# Shaping a minibinder against a Hymenobacter DUF4177 protein

The target, a DUF4177 domain-containing protein from Hymenobacter: MKKFFVLAAVTLAATGSWAFYPKAAESTAYMMVIGNFTLNSFSADANVTTLLPNGQQSEQVVDVKIRSAEKITIGFVEVQKAALAKANDLAKSGWRIVSASPSTFTKTGTTYVNQTVYLLEKR

The starting design, a 68-residue minibinder: SDDDLKEAKEEVKDFIDYYKRYVKKHSTDPEEKLKALDEVEKRLENAKSVEEAEEFKVDAFIAVNGNQ

The two are predicted to dock like this:
Amino acid sequence: MKKFFVLAAVTLAATGSWAFYPKAAESTAYMMVIGNFTLNSFSADANVTTLLPNGQQSEQVVDVKIRSAEKITIGFVEVQKAALAKANDLAKSGWRIVSASPSTFTKTGTTYVNQTVYLLEKR
Amino acid sequence: SDDDLKEAKEEVKDFIDYYKRYVKKHSTDPEEKLKALDEVEKRLENAKSVEEAEEFKVDAFIAVNGNQ
């Protein structure tokens, strides 16, 4: 009776220790998908920038016409949709969205800046 | 010129009117945004140059899309 309990406890502890021993972690890779929109009196700039783990970047430009309120609004929505679509595509490809961080900067009469950053981690 | 300024104000007024319609149709809480657009419109009436008038396009966009 005592021998069987001690043997079972040692076996379970050894098995449990093995089960809890972590493998060396693979390097975690991060990626960013950034929706950028800037409006001033003279121009609008909109893009989706993807920052790769190796520091390279790619850019999708969104053309925004500034002489129409409707076209400016369409462009603002289009960049947000494009950034979300890129982040979702990456999420289907083995990335996990860790956070989505919108920020807005305004200066009356001068500029409006919106930036949404999706941070992604390789799974 | 006075004609250029008048034309610029009319163009910016059209921007503001578009944003009022947009807010009424799409915003879940339009009242504060509509009030802000009305205030931009009042300041536009006192613009003294084409450049000053054009700046109110940005202010109209801020009234709709700026978060506080």

The site on the target combines a helix, several strands and their adjoining loops. Binder helix 1 lies against the target stretch from R67 to T73, where a loop leads into the helix. Binder helix 3 covers strand and loop residues between T106 and Y112, and also reaches target F37, L39, N40, I72 and F76.

Every structure here is a prediction, and every verdict on binding is drawn from those predictions without any measurement. Each mutant makes one substitution in the template, meaning the best design so far, and is compared with it.

## Charged side chains at the rim

What happens when binder helix 2 receives R43K? Predicted binding is unchanged, and the starting design remains the template. Binder R43 only grazes target T108, and the lysine keeps the positive charge but finds no steady partner. Elsewhere, the salt bridge between binder E11 and target R67 disappears at no evident cost.

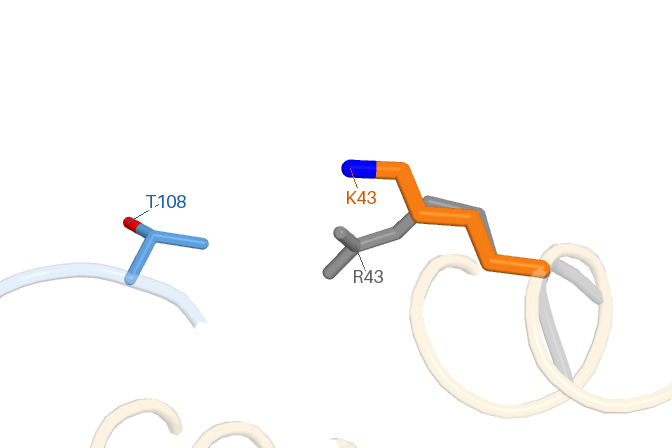
R43K beside target T108, with the old side chain in gray, the new one in orange and the target in blue. Throughout, dashed lines are the polar contacts of just the one model drawn; the discussion ignores those that don't recur across predictions.

How does E11D, in helix 1, compare? It is about as good a predicted binder as the template and is not kept. Aspartate carries the same charge on a shorter side chain, and it loses the salt bridge to target R67. Meanwhile, binder Y19 gains hydrogen bonds to target T73 and the backbone of A69, which could offset any loss.

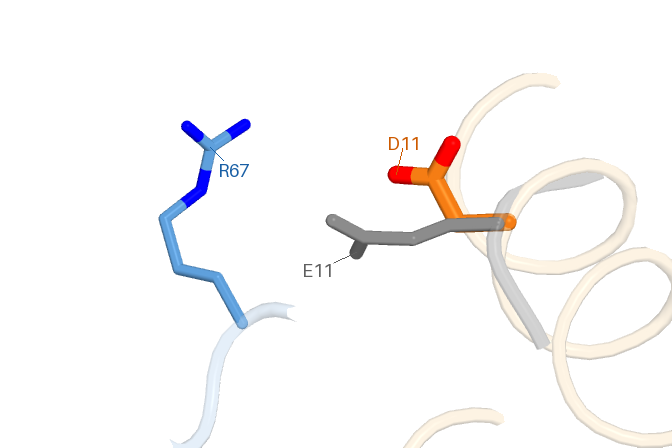
E11D on binder helix 1, shown with target R67.

What about removing the charge with E11Q? Predicted affinity again holds level, so E11 stays. Glutamine is as long as glutamate but cannot form a salt bridge, and it merely brushes target R67. No new contacts appear in compensation, which suggests that the bridge contributes little, as is common for ion pairs exposed to water.

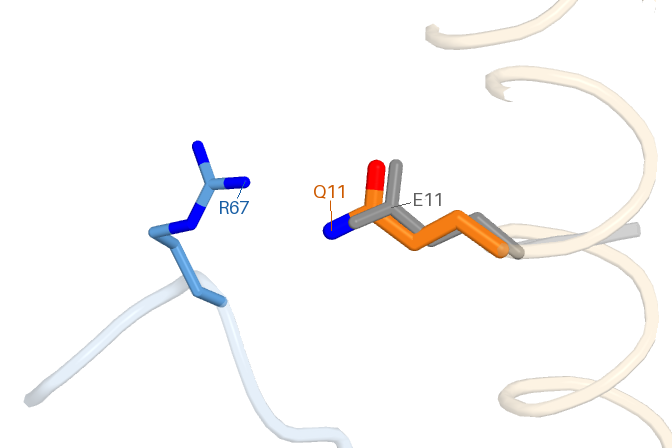
E11Q alongside target R67.

## The strand face and the neighboring helix

How does helix 3 respond to V58L? The modelled interface deteriorates, and valine is retained. Binder V58 rests against target N40, T110 and T111. Leucine keeps these neighbors and adds target L39, but binder E55 loses contact with target G109 and the salt bridge from binder E11 breaks. The larger side chain may nudge the binder out of register, so an added contact need not mean a better fit.

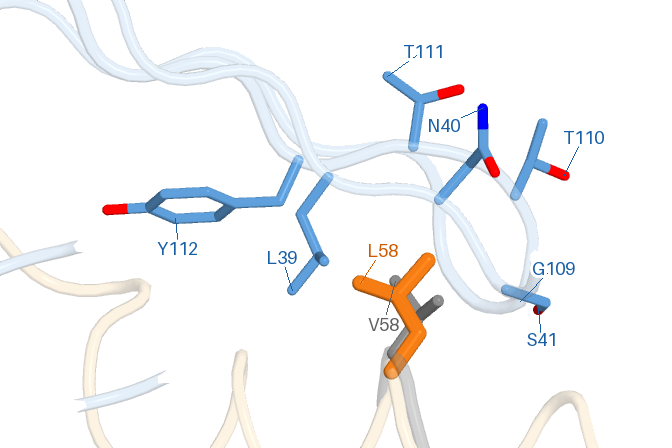
V58L among target L39, N40, S41 and G109 through Y112.

What does E55Q do, a turn earlier on the same helix? It leaves predicted binding unchanged and is set aside. Glutamate and glutamine both lie against G109 in the target's loop, so this contact does not appear to need a negative charge.

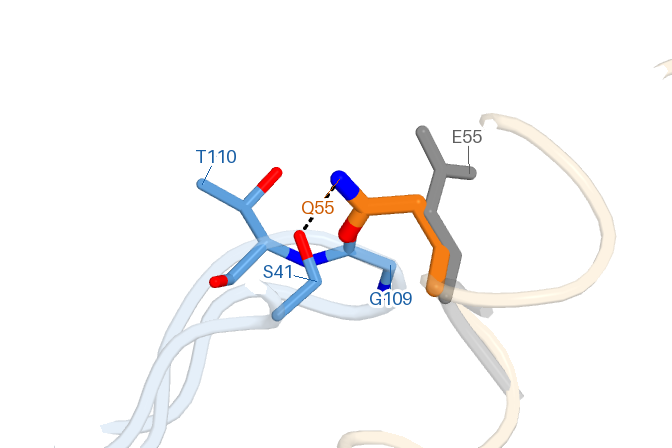
E55Q near target S41, G109 and T110.

On helix 1, what follows from removing a hydroxyl with Y19F? The modelled interface neither improves nor deteriorates, and the template keeps its tyrosine. Either ring sits against target A69, suggesting that the hydroxyl is dispensable for this contact.

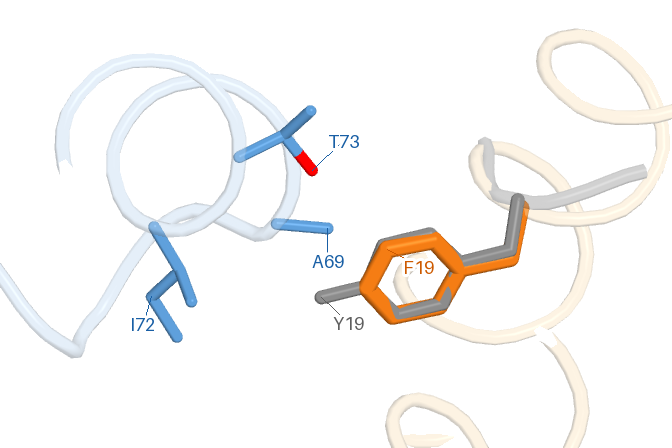
Y19F facing target A69, I72 and T73.

How does the nonpolar substitution E55L fare? Predicted affinity is about the same, and the template stands. Leucine touches target G109 just as glutamate does. With acidic, neutral polar and hydrophobic side chains performing alike, binder position 55 looks tolerant.

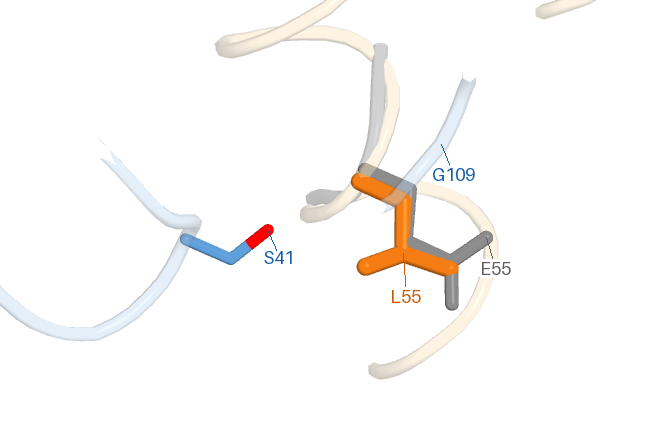
E55L with target S41 and G109.

What is the effect of F61V, which trades a ring for a small branched side chain? Predicted binding is sharply reduced, so F61 stays. From helix 3, the phenylalanine reaches a hydrophobic cluster formed by target F37, L39, I72, F76 and Y112, spanning the strands and the helix. Valine meets only L39 and Y112, probably leaving much of that surface poorly covered.

Binder F15 also loses contact with target R67. A new hydrogen bond from binder Y19 to target T73 and a contact between binder E51 and target F42 do not make up the difference.

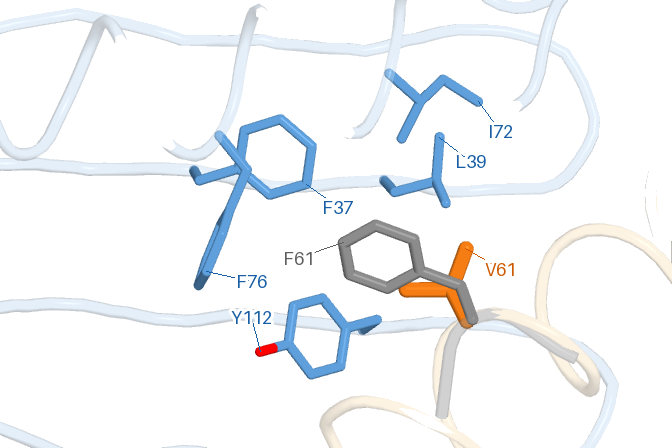
F61V surrounded by target F37, L39, I72, F76 and Y112.

## The start of the target helix and the G109 loop

What happens when Y18N puts a small polar side chain on helix 1? Predicted binding is unchanged, and the substitution is not carried forward. The tyrosine leans on target A69 and E70, whereas asparagine hydrogen bonds to the backbone of both while still touching A69. Backbone amides in the first turn of a helix are often free to take such a partner.

Other contacts shift too. Binder Y19 gains a hydrogen bond to target T73, and binder Y22 and E55 reach target E70 and T110, respectively. In exchange, binder F15 parts from target R67, and binder N65 loses its hydrogen bond and packing with target Y112. These gains and losses may roughly cancel.

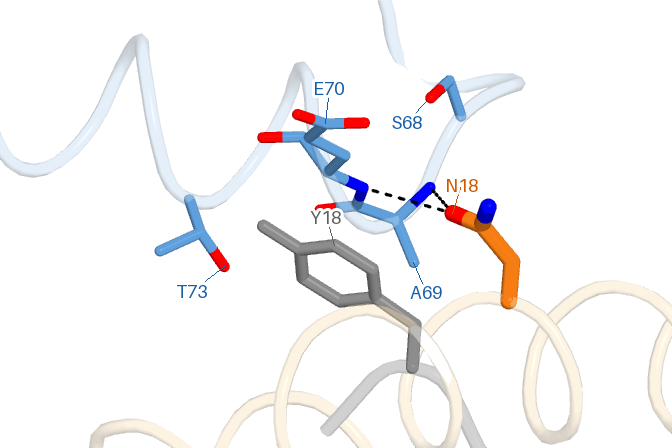
Y18N beside target S68, A69, E70 and T73.

Across the interface on helix 3, how does D59Q perform? It makes no appreciable difference to predicted affinity, and aspartate remains. Binder D59 contacts target T108 and hydrogen bonds to the backbone of G109. Glutamine simply rests against G109, while binder E55 loses its own contact there. That hydrogen bond therefore seems optional.

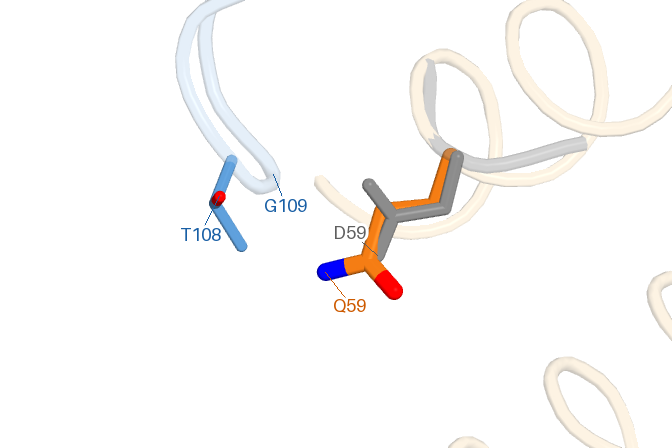
D59Q next to target T108 and G109.

What does Y18R do by placing a positive charge near target E70? The mutant is a far poorer predicted binder and is discarded. The tyrosine has a defined seat on target A69 and E70, but with arginine the binder cannot be placed reliably at all. There are thus no trustworthy new contacts to explain the result. A nearby opposite charge is evidently no guarantee of a useful salt bridge.

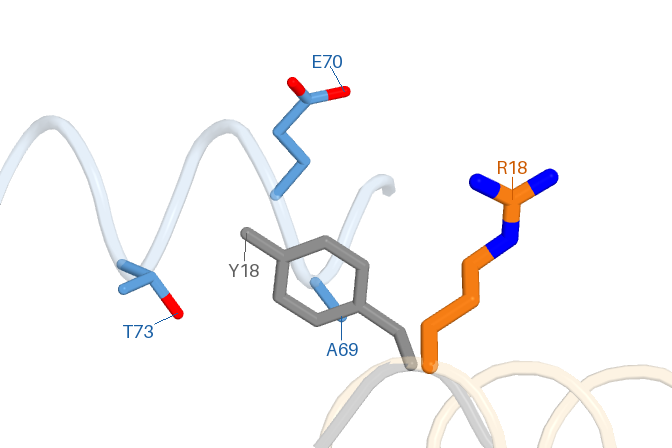
Y18R laid onto the template's pose, with target A69, E70 and T73.

And Y19V, one residue along? This substitution is predicted to diminish binding, so the tyrosine stays. Valine gives up the contact with target A69 and only skims T73, while binder F15 slips away from target R67 and S68. Since phenylalanine is tolerated here, the likely requirement is the reach or bulk of a ring, which may help seat the neighboring part of helix 1.

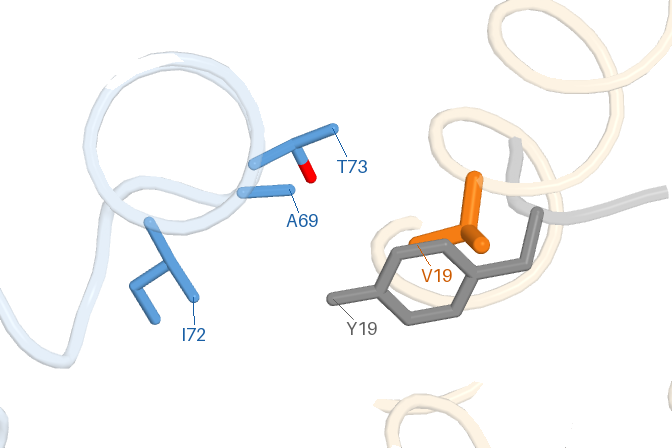
Y19V opposite target A69, I72 and T73.

What comes of exchanging one ring for another with F15H? Predicted binding is improved, and this mutant becomes the template. Binder F15 lies against target R67, S68, A69 and I72. Histidine keeps the packing with S68 and A69, gives up I72, and forms a hydrogen bond to the backbone of R67.

A polar ring plausibly suits this junction of loop and helix because it can both cover the surface and pair with exposed backbone. The salt bridge from binder E11 to target R67 is lost, another sign that the design can do without it.

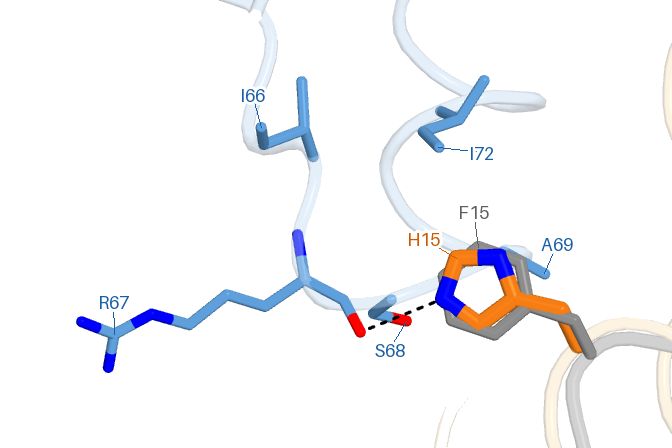
F15H with target I66, R67, S68, A69 and I72.

## Helix 3 against the strands

With H15 in place, what does trimming a carbon through I62V do? Predicted affinity stays about level, and isoleucine is retained. Both side chains contact target T106 and Y112, so the smaller one appears sufficient. Binder N65 stops packing against target Y112 without a clear penalty.

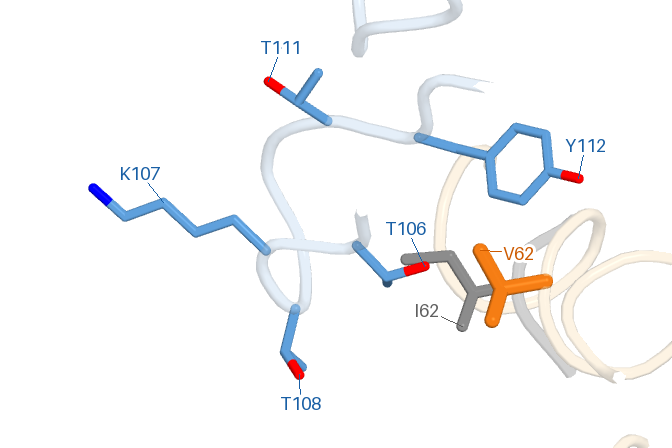
I62V near target T106, K107, T108, T111 and Y112.

How does the long, flexible side chain of V58M fare? Predicted affinity is far lower, and the template keeps V58. Methionine retains valine's contacts with target N40, T110 and T111 and spreads onto L39, S41 and G109. On the other side of the interface, however, binder H15 loses its hydrogen bond to the backbone of target R67.

As with leucine, more local contact comes with a loss elsewhere. Extra bulk at position 58 may shift how the whole binder sits.

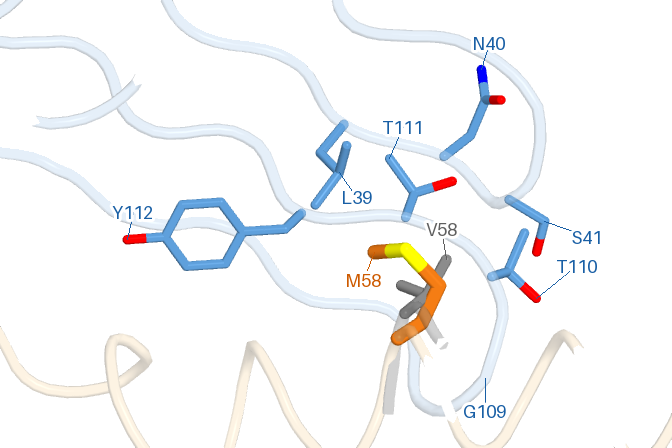
V58M amid target L39, N40, S41 and G109 through Y112.

## Helix 1 along the target's loop and helix

What happens when Y18W enlarges the ring at binder position 18? The modelled interface improves, and W18 joins H15 in the template. Tryptophan preserves the tyrosine's contacts with target A69 and E70 and extends to T73, on the next helical turn. At the binder's C terminus, the backbone of Q68 also gains a hydrogen bond to target N114.

The broad, flat indole probably covers this helix face more fully, though the distant hydrogen bond may contribute. Size alone does not explain the position, since small asparagine is tolerated and long arginine is not.

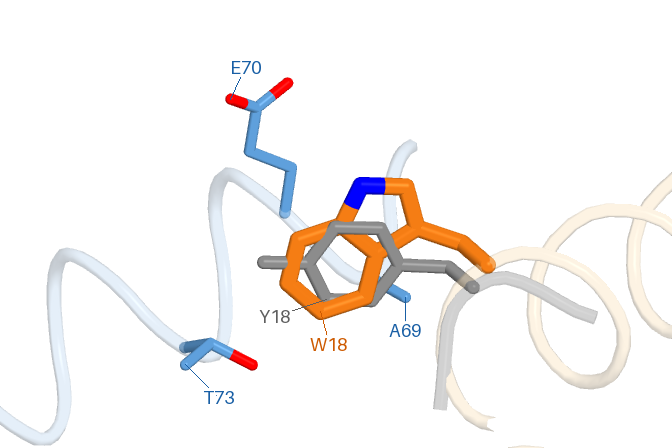
Y18W against target A69, E70 and T73.

What does a nonpolar side chain do at the rim, with E11M? Predicted binding is unchanged, and the substitution is not adopted. In this template binder E11 makes only glancing contact with target R67, and methionine does no more.

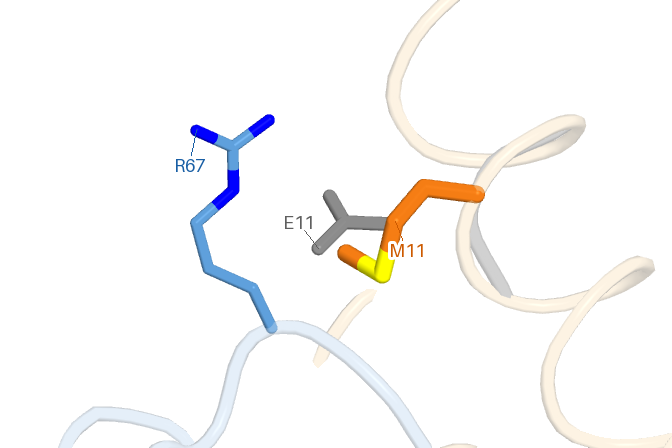
E11M shown with target R67.

## The whole interface

The best design overall carries F15H and Y18W and is a far better predicted binder than the starting design. Its interface is modelled with confidence.

Its sequence: SDDDLKEAKEEVKDHIDWYKRYVKKHSTDPEEKLKALDEVEKRLENAKSVEEAEEFKVDAFIAVNGNQ

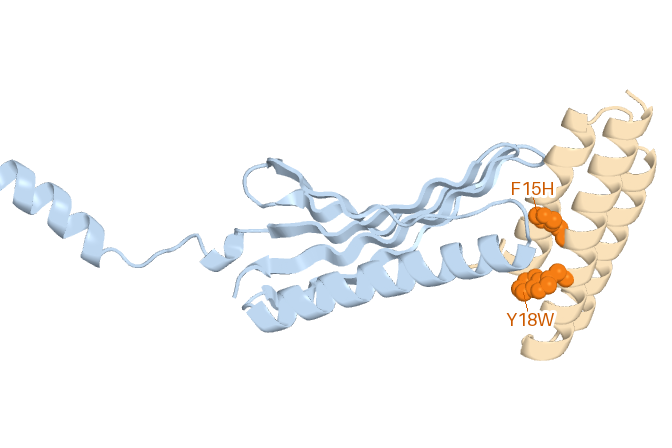
The final complex, with the target in pale blue, the binder in pale orange and the side chains introduced by F15H and Y18W as orange spheres.

## What this target wants from a binder

On helix 3, the predictions favor a large hydrophobic anchor beside a compact neighbor. Binder F61 spans target F37, L39, I72, F76 and Y112, and shrinking it to valine greatly reduces predicted binding. Position 58 has the opposite preference: valine suits the surface at target N40, T110 and T111, while leucine and especially methionine are best avoided despite touching more of the target.

On helix 1, the predictions favor rings matched to the local surface. Histidine at 15 offers a hydrogen bond to the backbone of target R67, and tryptophan at 18 covers target A69, E70 and T73. At 19, either tyrosine or phenylalanine serves against target A69. Arginine at 18 and valine at 19 are the choices to avoid.

Binder positions 11, 43, 55, 59 and 62 accept the substitutions tried with little predicted effect, and the salt bridge to target R67 does not appear worth protecting. Binder Y22, N65 and Q68 also touch the target, but no mutant tests them directly. Overall, the predictions favor a binder with aromatic cover over the target helix and hydrophobic cluster, a polar partner for the loop backbone, and no extra bulk at position 58.